Client: My target is 3-methylfumaryl-CoA hydratase from Alloalcanivorax marinus: MPRLPVAVGDTLETRRFEADSVQLFLYNAAIWNPHRIHYDLPYTQQAEGHPQLLIDGPLQGDWLTQMVEEWLDGHGVLTAFAYSNRLAAYLGDVLTGAGQVTECDEQGATLSLTLNNQNDKTTTVATARVRFQARA

The starting minibinder is: MSRVAIRVSGQLDPDEAWQIAHQLMSASEANGGGSAVVIEFDEDGDEARLYAPGVLDLDDEDDRELLEELMASGLTVTVQPLDDDDDDLFF

Backbone model:
């Protein structure tokens, strides 16, 4: 639950995200993503030149929306979300999610969010708008 | 093989907007494109406005099917051929 009043500069609790091969498989099945870079390691290494299977860009976005929802703890709703993947993330990476309030008033807030890999490089950036409300 | 840059925009059901965003970002990533999406929800939460650029490979049957579904969706879809040297991942 965000502590009221919310202030610019408040931070979200950081989260670690890591997918294993089973989680990656299930995610791709759930979103109907058939691309071989998420399940076919020889293809991904030899044809695409990546060191490992890729973590989906949309999975990273979903992890960041999860952080927002956990921060809201039922006391608000997401009203806008924009995100962009900046760097490939691979199976076995540990992604640390972080967030900060950049704008706020009595009605809502804007959050700036990132995922950083274990080498402290940003893989995804996002901005979320939220509206505060009584717990649903 | 023929890659294209596409831009999808418009209003639709929020669940469909998330589904399209997931599909388009996944396809774009597989084709070496950048991924970006903007989703805004209306005040009542009944509709979302989506903007999502992407890169598709029209020699890939799955990418062709996705483009056909997008074209049939009522959203605005623009398509621009990509130069082989154009690795501008402006997304």
């Amino acid at each position: 639950m965000p502590r009221l009043p919310v202030a610019v500069g408040d931070t979200l609790e950081t989260r670690r995200f890591e997918a294993d091969s089973v989680q990656l498989f299930l995610y791709n099945a759930a979103i109907w993503n058939p691309h071989r870079i998420h399940y076919d390691l020889p293809y991904t290494q030899q044809a695409e030149g990546h060191p490992q299977l890729l973590i989906d860009g949309p999975l990273q976005g979903d992890w960041l929306t999860q952080m927002v929802e956990e921060w809201l703890d039922g006391h608000g709703v997401l009203t806008a979300f924009a995100y962009s993947n900046r760097l490939a993330a691979y199976l076995g990476d540990v992604l640390t999610g972080a967030g900060q309030v950049t704008e706020c008033d009595e009605q809502g807030a804007t959050l700036s969010l990132t995922l950083n890999n274990q080498n402290d490089k940003t893989t995804t950036v996002a901005t979320a708008r939220v509206r505060f409300q009584a717990r649903a | 093989m023929s890659r294209v840059a596409i831009r999808v925009s418009g209003q639709l059901d929020p669940d469909e907007a998330w589904q399209i965003a997931h599909q388009l970002m996944s396809a774009s990533e597989a084709n070496g494109g950048g991924s970006a999406v903007v989703i805004e929800f209306d005040e009542d939460g009944d509709e979302a406005r989506l903007y999502a650029p992407g890169v598709l490979d029209l020699d890939d049957e799955d990418d062709r099917e996705l483009l056909e579904e997008l074209m049939a969706s009522g959203l605005t879809v623009t398509v621009q051929p990509l130069d082989d040297d154009d690795d501008d991942l402006f997304f």

Consultant: The structures and binding effects here are computed, not measured, so they may be mistaken.

Client: The first design changes H to T at position 22, I to R at 39 and E to Q at 40. What happens?

Consultant: Helix residue H22 touches target P58 and hydrogen-bonds to target D62. On the binder's edge strand, I39 pairs backbones with target F81, and E40 touches target A80. Predicted affinity is much lower. No reliable placement emerges, perhaps because helix and strand are disturbed together.

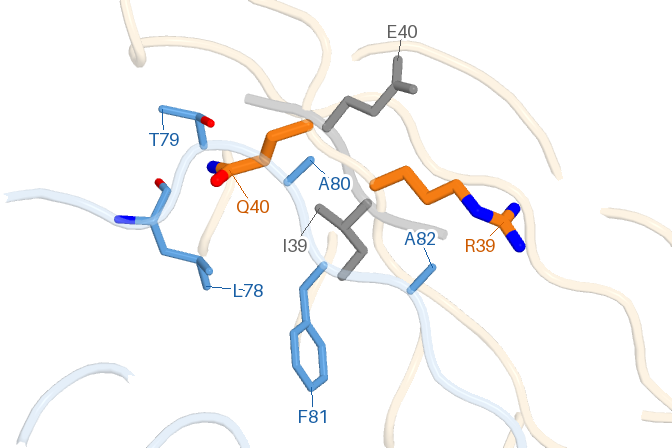
I to R at 39 and E to Q at 40, overlaid on the earlier pose near target T79 to F81, with old side chains gray, new ones orange and target residues blue. In every panel, a dashed line is a polar contact in that particular model; a bond that most other predictions lack is treated as absent in the text.

Client: What about W to I at 18, H to R at 22 and D to Q at 63?

Consultant: W18 rests on target F81, H22 meets target P58 and D62, and D63 grazes target H35. Predicted affinity is lower. R22 gains a salt bridge to target D62, but I18 and Q63 make no lasting contact. Losing the hydrophobic cover on F81 may outweigh the charge pair.

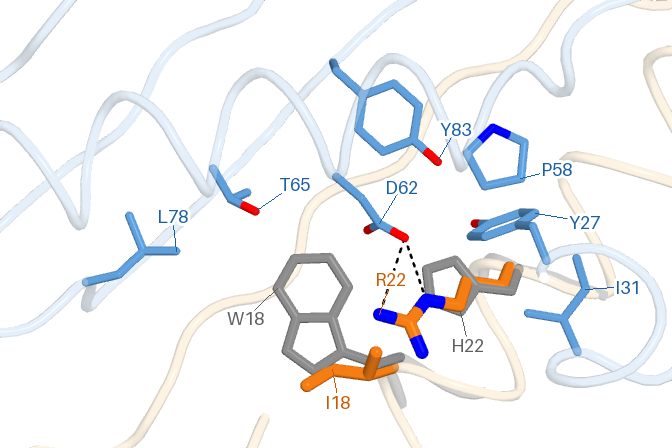
H to R at 22 and W to I at 18, with target I31, P58, D62 and L78.

Client: And S to L at 35, A to I at 36 and E to L at 43?

Consultant: Loop residue S35 hydrogen-bonds through its backbone to target S84 and N85. A36 brushes target Y83 and S84, and E43 brushes target R131. This design has lower predicted affinity. L43 engages R131 and I36 stays marginal, while L35 loses those hydrogen bonds, suggesting that bulk unseats the loop.

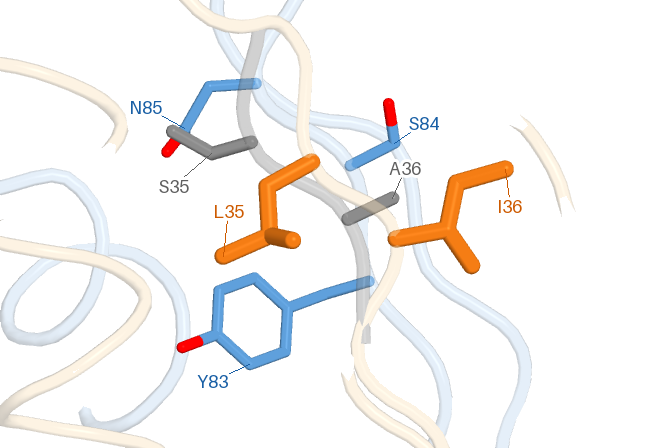
S to L at 35 and A to I at 36, beside target Y83, S84 and N85.

Client: Suppose it's A to S at 30, S to I at 35 and E to L at 43?

Consultant: A30 sits against target H35, S35 bonds to target S84 and N85, and E43 skims target R131. Predicted affinity comes out lower. S30 keeps its contact and L43 leans on R131. I35 retains the N85 bond but loses S84, possibly because a branched side chain restricts the loop.

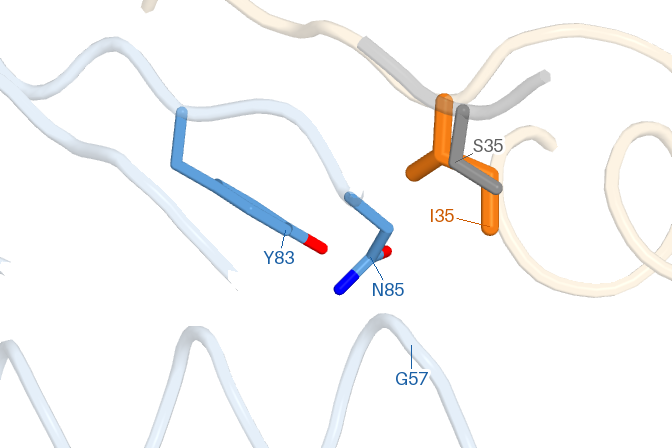
S to I at 35, with target G57, Y83 and N85.

Client: How about H to N at 22 with S to G at 35?

Consultant: H22 contacts target P58 and D62, and S35 holds target S84 and N85. Predicted affinity is much higher, and this becomes the template, the design that further edits build on. N22 keeps P58 without the D62 bond, and G35 keeps the backbone bond to N85. Binder M25 now reaches target G57, and binder D63 bonds to target H35. Smaller residues may let the binder settle closer, though neither edit can be credited alone.

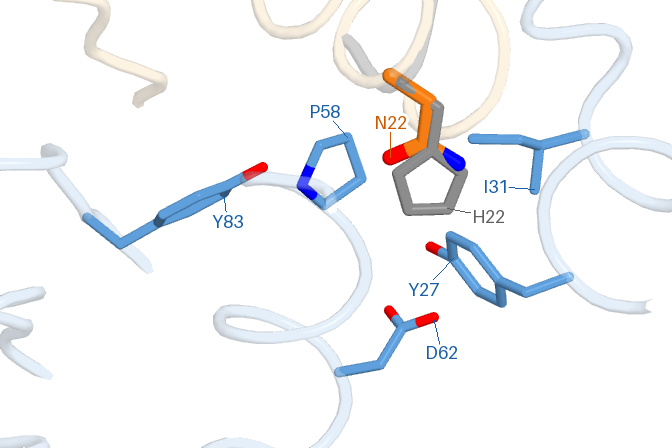
H to N at 22, among target Y27, I31, P58, D62 and Y83.

Client: What do A to I at 27, A to V at 36 and I to V at 39 do?

Consultant: A27 grazes target H35, A36 grazes target Y83 and S84, and I39 pairs with target F81. The result is much lower predicted affinity. V39 keeps the pairing, but I27 loses touch and V36 adds little. Binder M25 and E29 shed contacts, so the bulkier replacements for alanine may shift the helix.

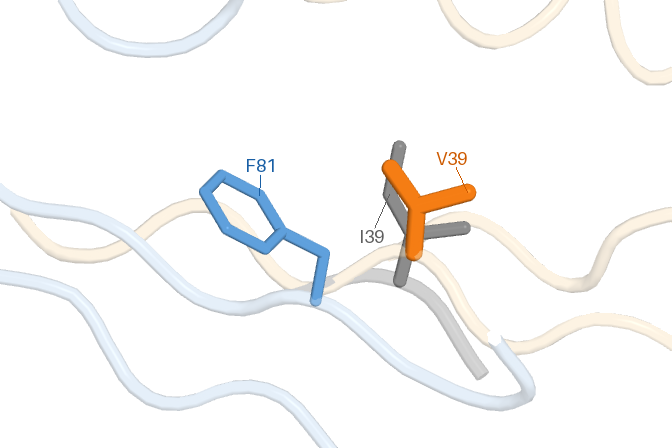
I to V at 39, beside target F81.

Client: Next is A to Q at 30, G to Q at 33 and G to L at 35.

Consultant: A30 touches target H35, G33 has no regular partner, and G35 bonds to target N85. Predicted affinity is far lower. Q30 hydrogen-bonds to H35, but Q33 finds nothing and L35 loses N85. Glycine allows backbone angles that other residues resist, and this loop may depend on them.

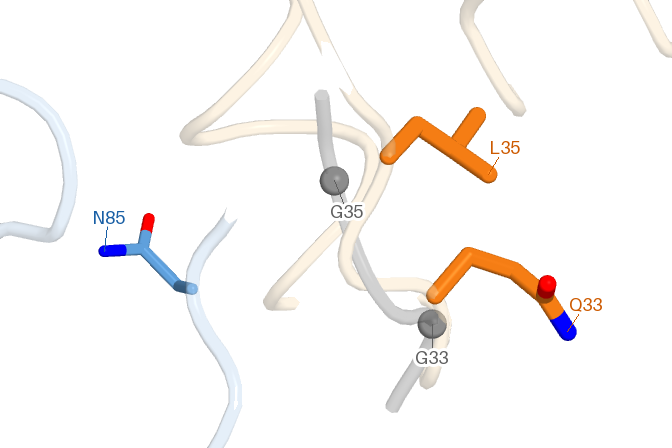
G to L at 35 and G to Q at 33, near target N85.

Client: And G to F at 35, E to P at 40 and F to L at 41?

Consultant: G35 bonds to target N85 and E40 touches target A80. F41 lies against target L78 and pairs backbones with target T79. Predicted affinity ends up much lower, with no dependable bound structure. Proline lacks a backbone NH and tends to distort strands, while phenylalanine may crowd the loop.

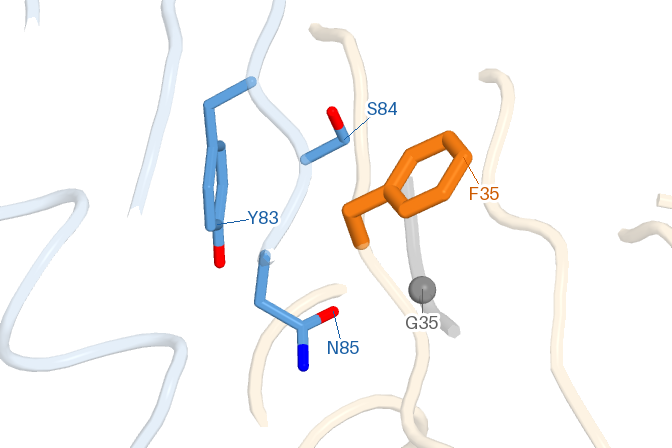
G to F at 35, overlaid on the template's pose near target Y83, S84 and N85.

Client: What comes of E to A at 29, V to A at 38 and E to D at 40?

Consultant: Helix residue E29 touches target L54 and hydrogen-bonds to the backbone of target G57. V38 and E40 cover target A82 and A80. Here predicted affinity is much lower. The shorter side chains hardly reach the target and the G57 bond is gone, so the interface is probably underfilled.

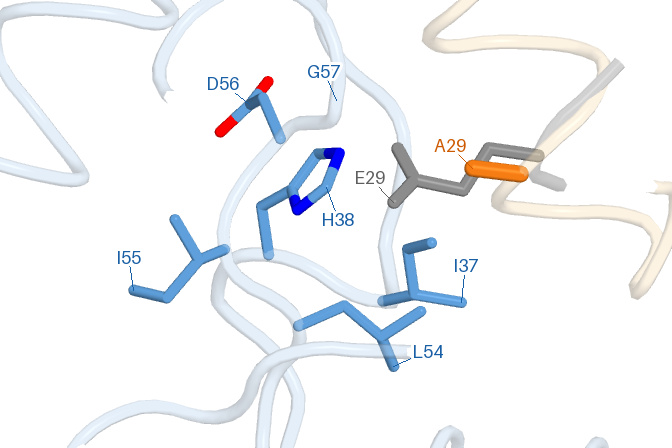
E to A at 29, with target I37, L54 and G57.

Client: Take S to T at 26, E to R at 29 and I to F at 39.

Consultant: S26 hydrogen-bonds to target N33, E29 meets target L54 and G57, and I39 pairs with target F81. Far lower affinity is predicted. T26 and F39 preserve their bonds, but R29 moves to target N85, and binder G35 loses its bond there. Arginine's side chain is a hydrogen-bond donor, so it likely cannot replace glutamate as an acceptor for G57.

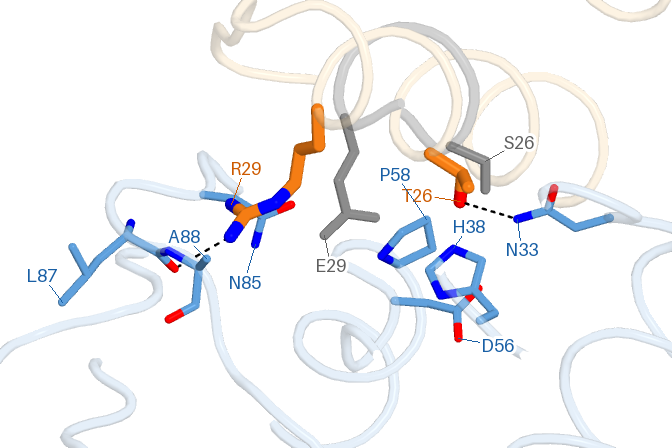
E to R at 29 and S to T at 26, with target N33, H38, D56 and N85.

Client: What about E to Y at 29, V to R at 37 and V to M at 38?

Consultant: E29 holds target L54 and G57, V37 pairs with and rests on target Y83, and V38 touches target A82. Predicted affinity is much lower, and the binder's position is uncertain. Removing the carboxylate together with strand-favoring valines may weaken both anchors.

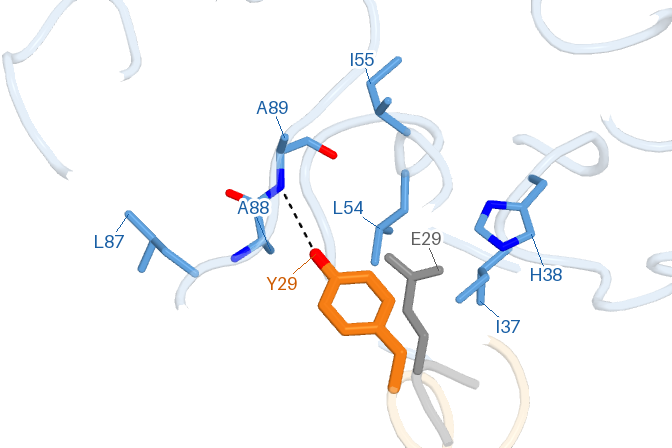
E to Y at 29, near target I37, H38, L54 and I55.

Client: And A to N at 30, V to L at 38 and E to D at 43?

Consultant: A30 touches target H35, V38 touches target A82, and in this comparison E43's backbone bonds to target R131. This gives much lower predicted affinity. N30 bonds to target N33 and L38 keeps A82, but D43 only grazes R131. Binder D62 and D63 lose their hold on target P34 and H35, hinting that a larger residue at 30 displaces the neighboring helix.

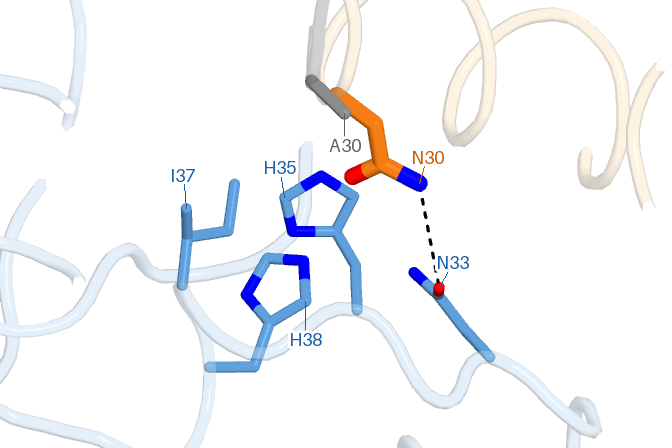
A to N at 30, with target N33, H35, I37 and H38.

Client: How does N to Q at 22 with E to M at 40 fare?

Consultant: N22 lies against target P58, and E40 against target A80. Predicted affinity is far lower, and no trustworthy arrangement appears. Glutamine's extra length may fit poorly, but the edit at 40 could equally be responsible.

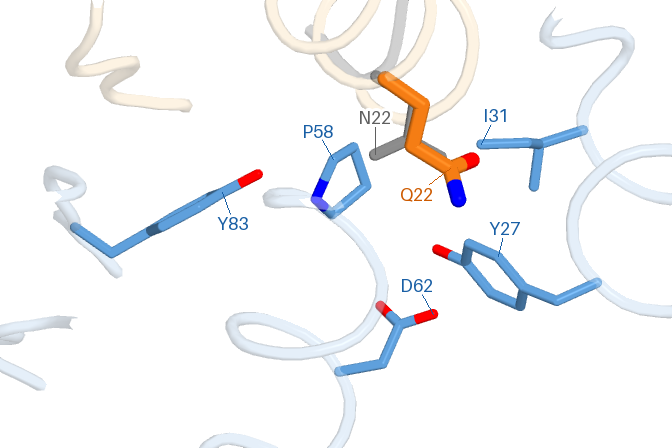
N to Q at 22, overlaid on the template's pose near target P58, D62 and Y83.

Client: Now W to M at 18, I to V at 39 and F to Q at 91?

Consultant: W18 rests on target F81, I39 pairs backbones with it, and terminal F91 has no steady partner. Predicted affinity is higher, making this the new template. M18 and V39 both keep F81, and Q91 stays free. Binder N22 gains hydrogen bonds to target D62 and Y83, although G35 loses target N85. Flexible methionine may cover F81 while letting the helix adjust. V39 also appeared in an earlier design with much lower predicted affinity, so its own contribution is unclear.

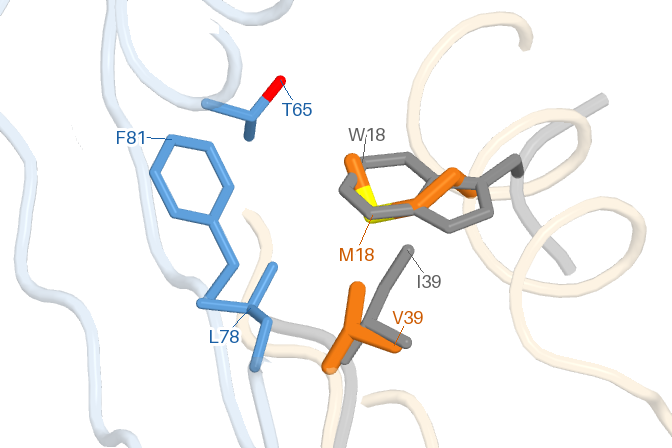
I to V at 39 and W to M at 18, with target T65, L78 and F81.

Client: What follows from A to N at 36 and E to V at 43?

Consultant: A36 lightly touches target Y83 and S84, and E43 target R131. Predicted affinity is much lower, without a reliable placement. Such light contacts don't explain this, though the loops flanking the strand may change shape.

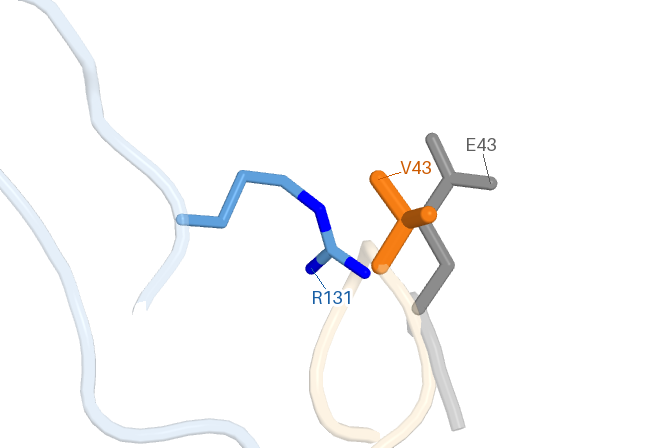
E to V at 43, near target R131.

Client: And P to V at 53 with S to T at 73?

Consultant: Neither residue keeps contact with the target. Affinity is predicted to be much lower. The replacements also stay clear, yet binder N22 loses its bonds to target D62 and Y83, suggesting an indirect effect through the binder's fold.

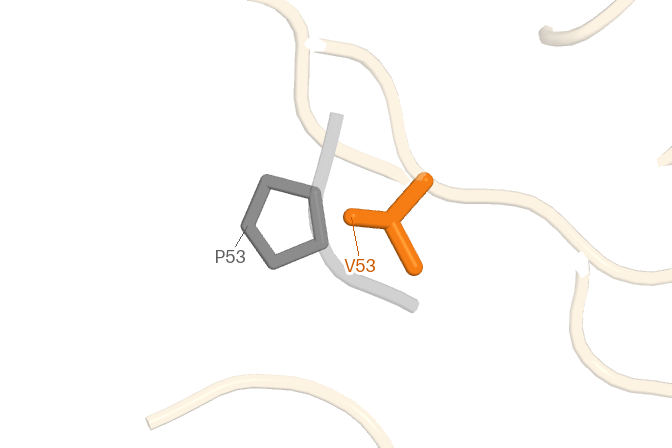
P to V at 53, with no target residue close enough to draw.

Client: Which design is best overall?

Consultant: The current template, with much higher predicted affinity than the start. It carries W to M at 18, H to N at 22, S to G at 35, I to V at 39 and F to Q at 91: MSRVAIRVSGQLDPDEAMQIANQLMSASEANGGGGAVVVEFDEDGDEARLYAPGVLDLDDEDDRELLEELMASGLTVTVQPLDDDDDDLFQ

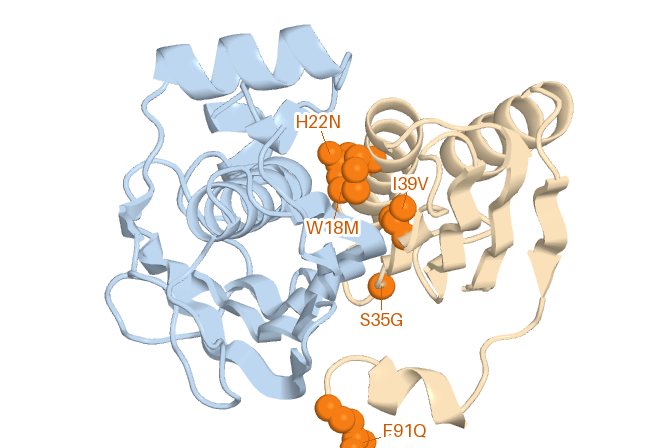
The final complex, with the target pale blue, the binder pale orange and changed side chains as orange spheres.

Client: So what does this target want?

Consultant: The predictions favor a strand and a helix working together. Binder V37, V39 and F41 pair backbones with target Y83, F81 and T79. Hydrophobic V38 covers target A82, and F90 in the binder's tail lies over target A82 to S84, V125 and A126.

On the helix, they favor methionine at 18 against target F81, a compact amide at 22 for target D62 and Y83, and M25 over target P58. Glutamate at 29 suits the backbone of target G57, alanine at 30 fits against target H35, and glycine suits the loop at 35.

They disfavor designs with bulk at 30, 35 or 36, replacements for E29, or proline in the strand, and even edits away from the interface can cost predicted affinity. Because edits always came in groups, each single-position preference remains an inference.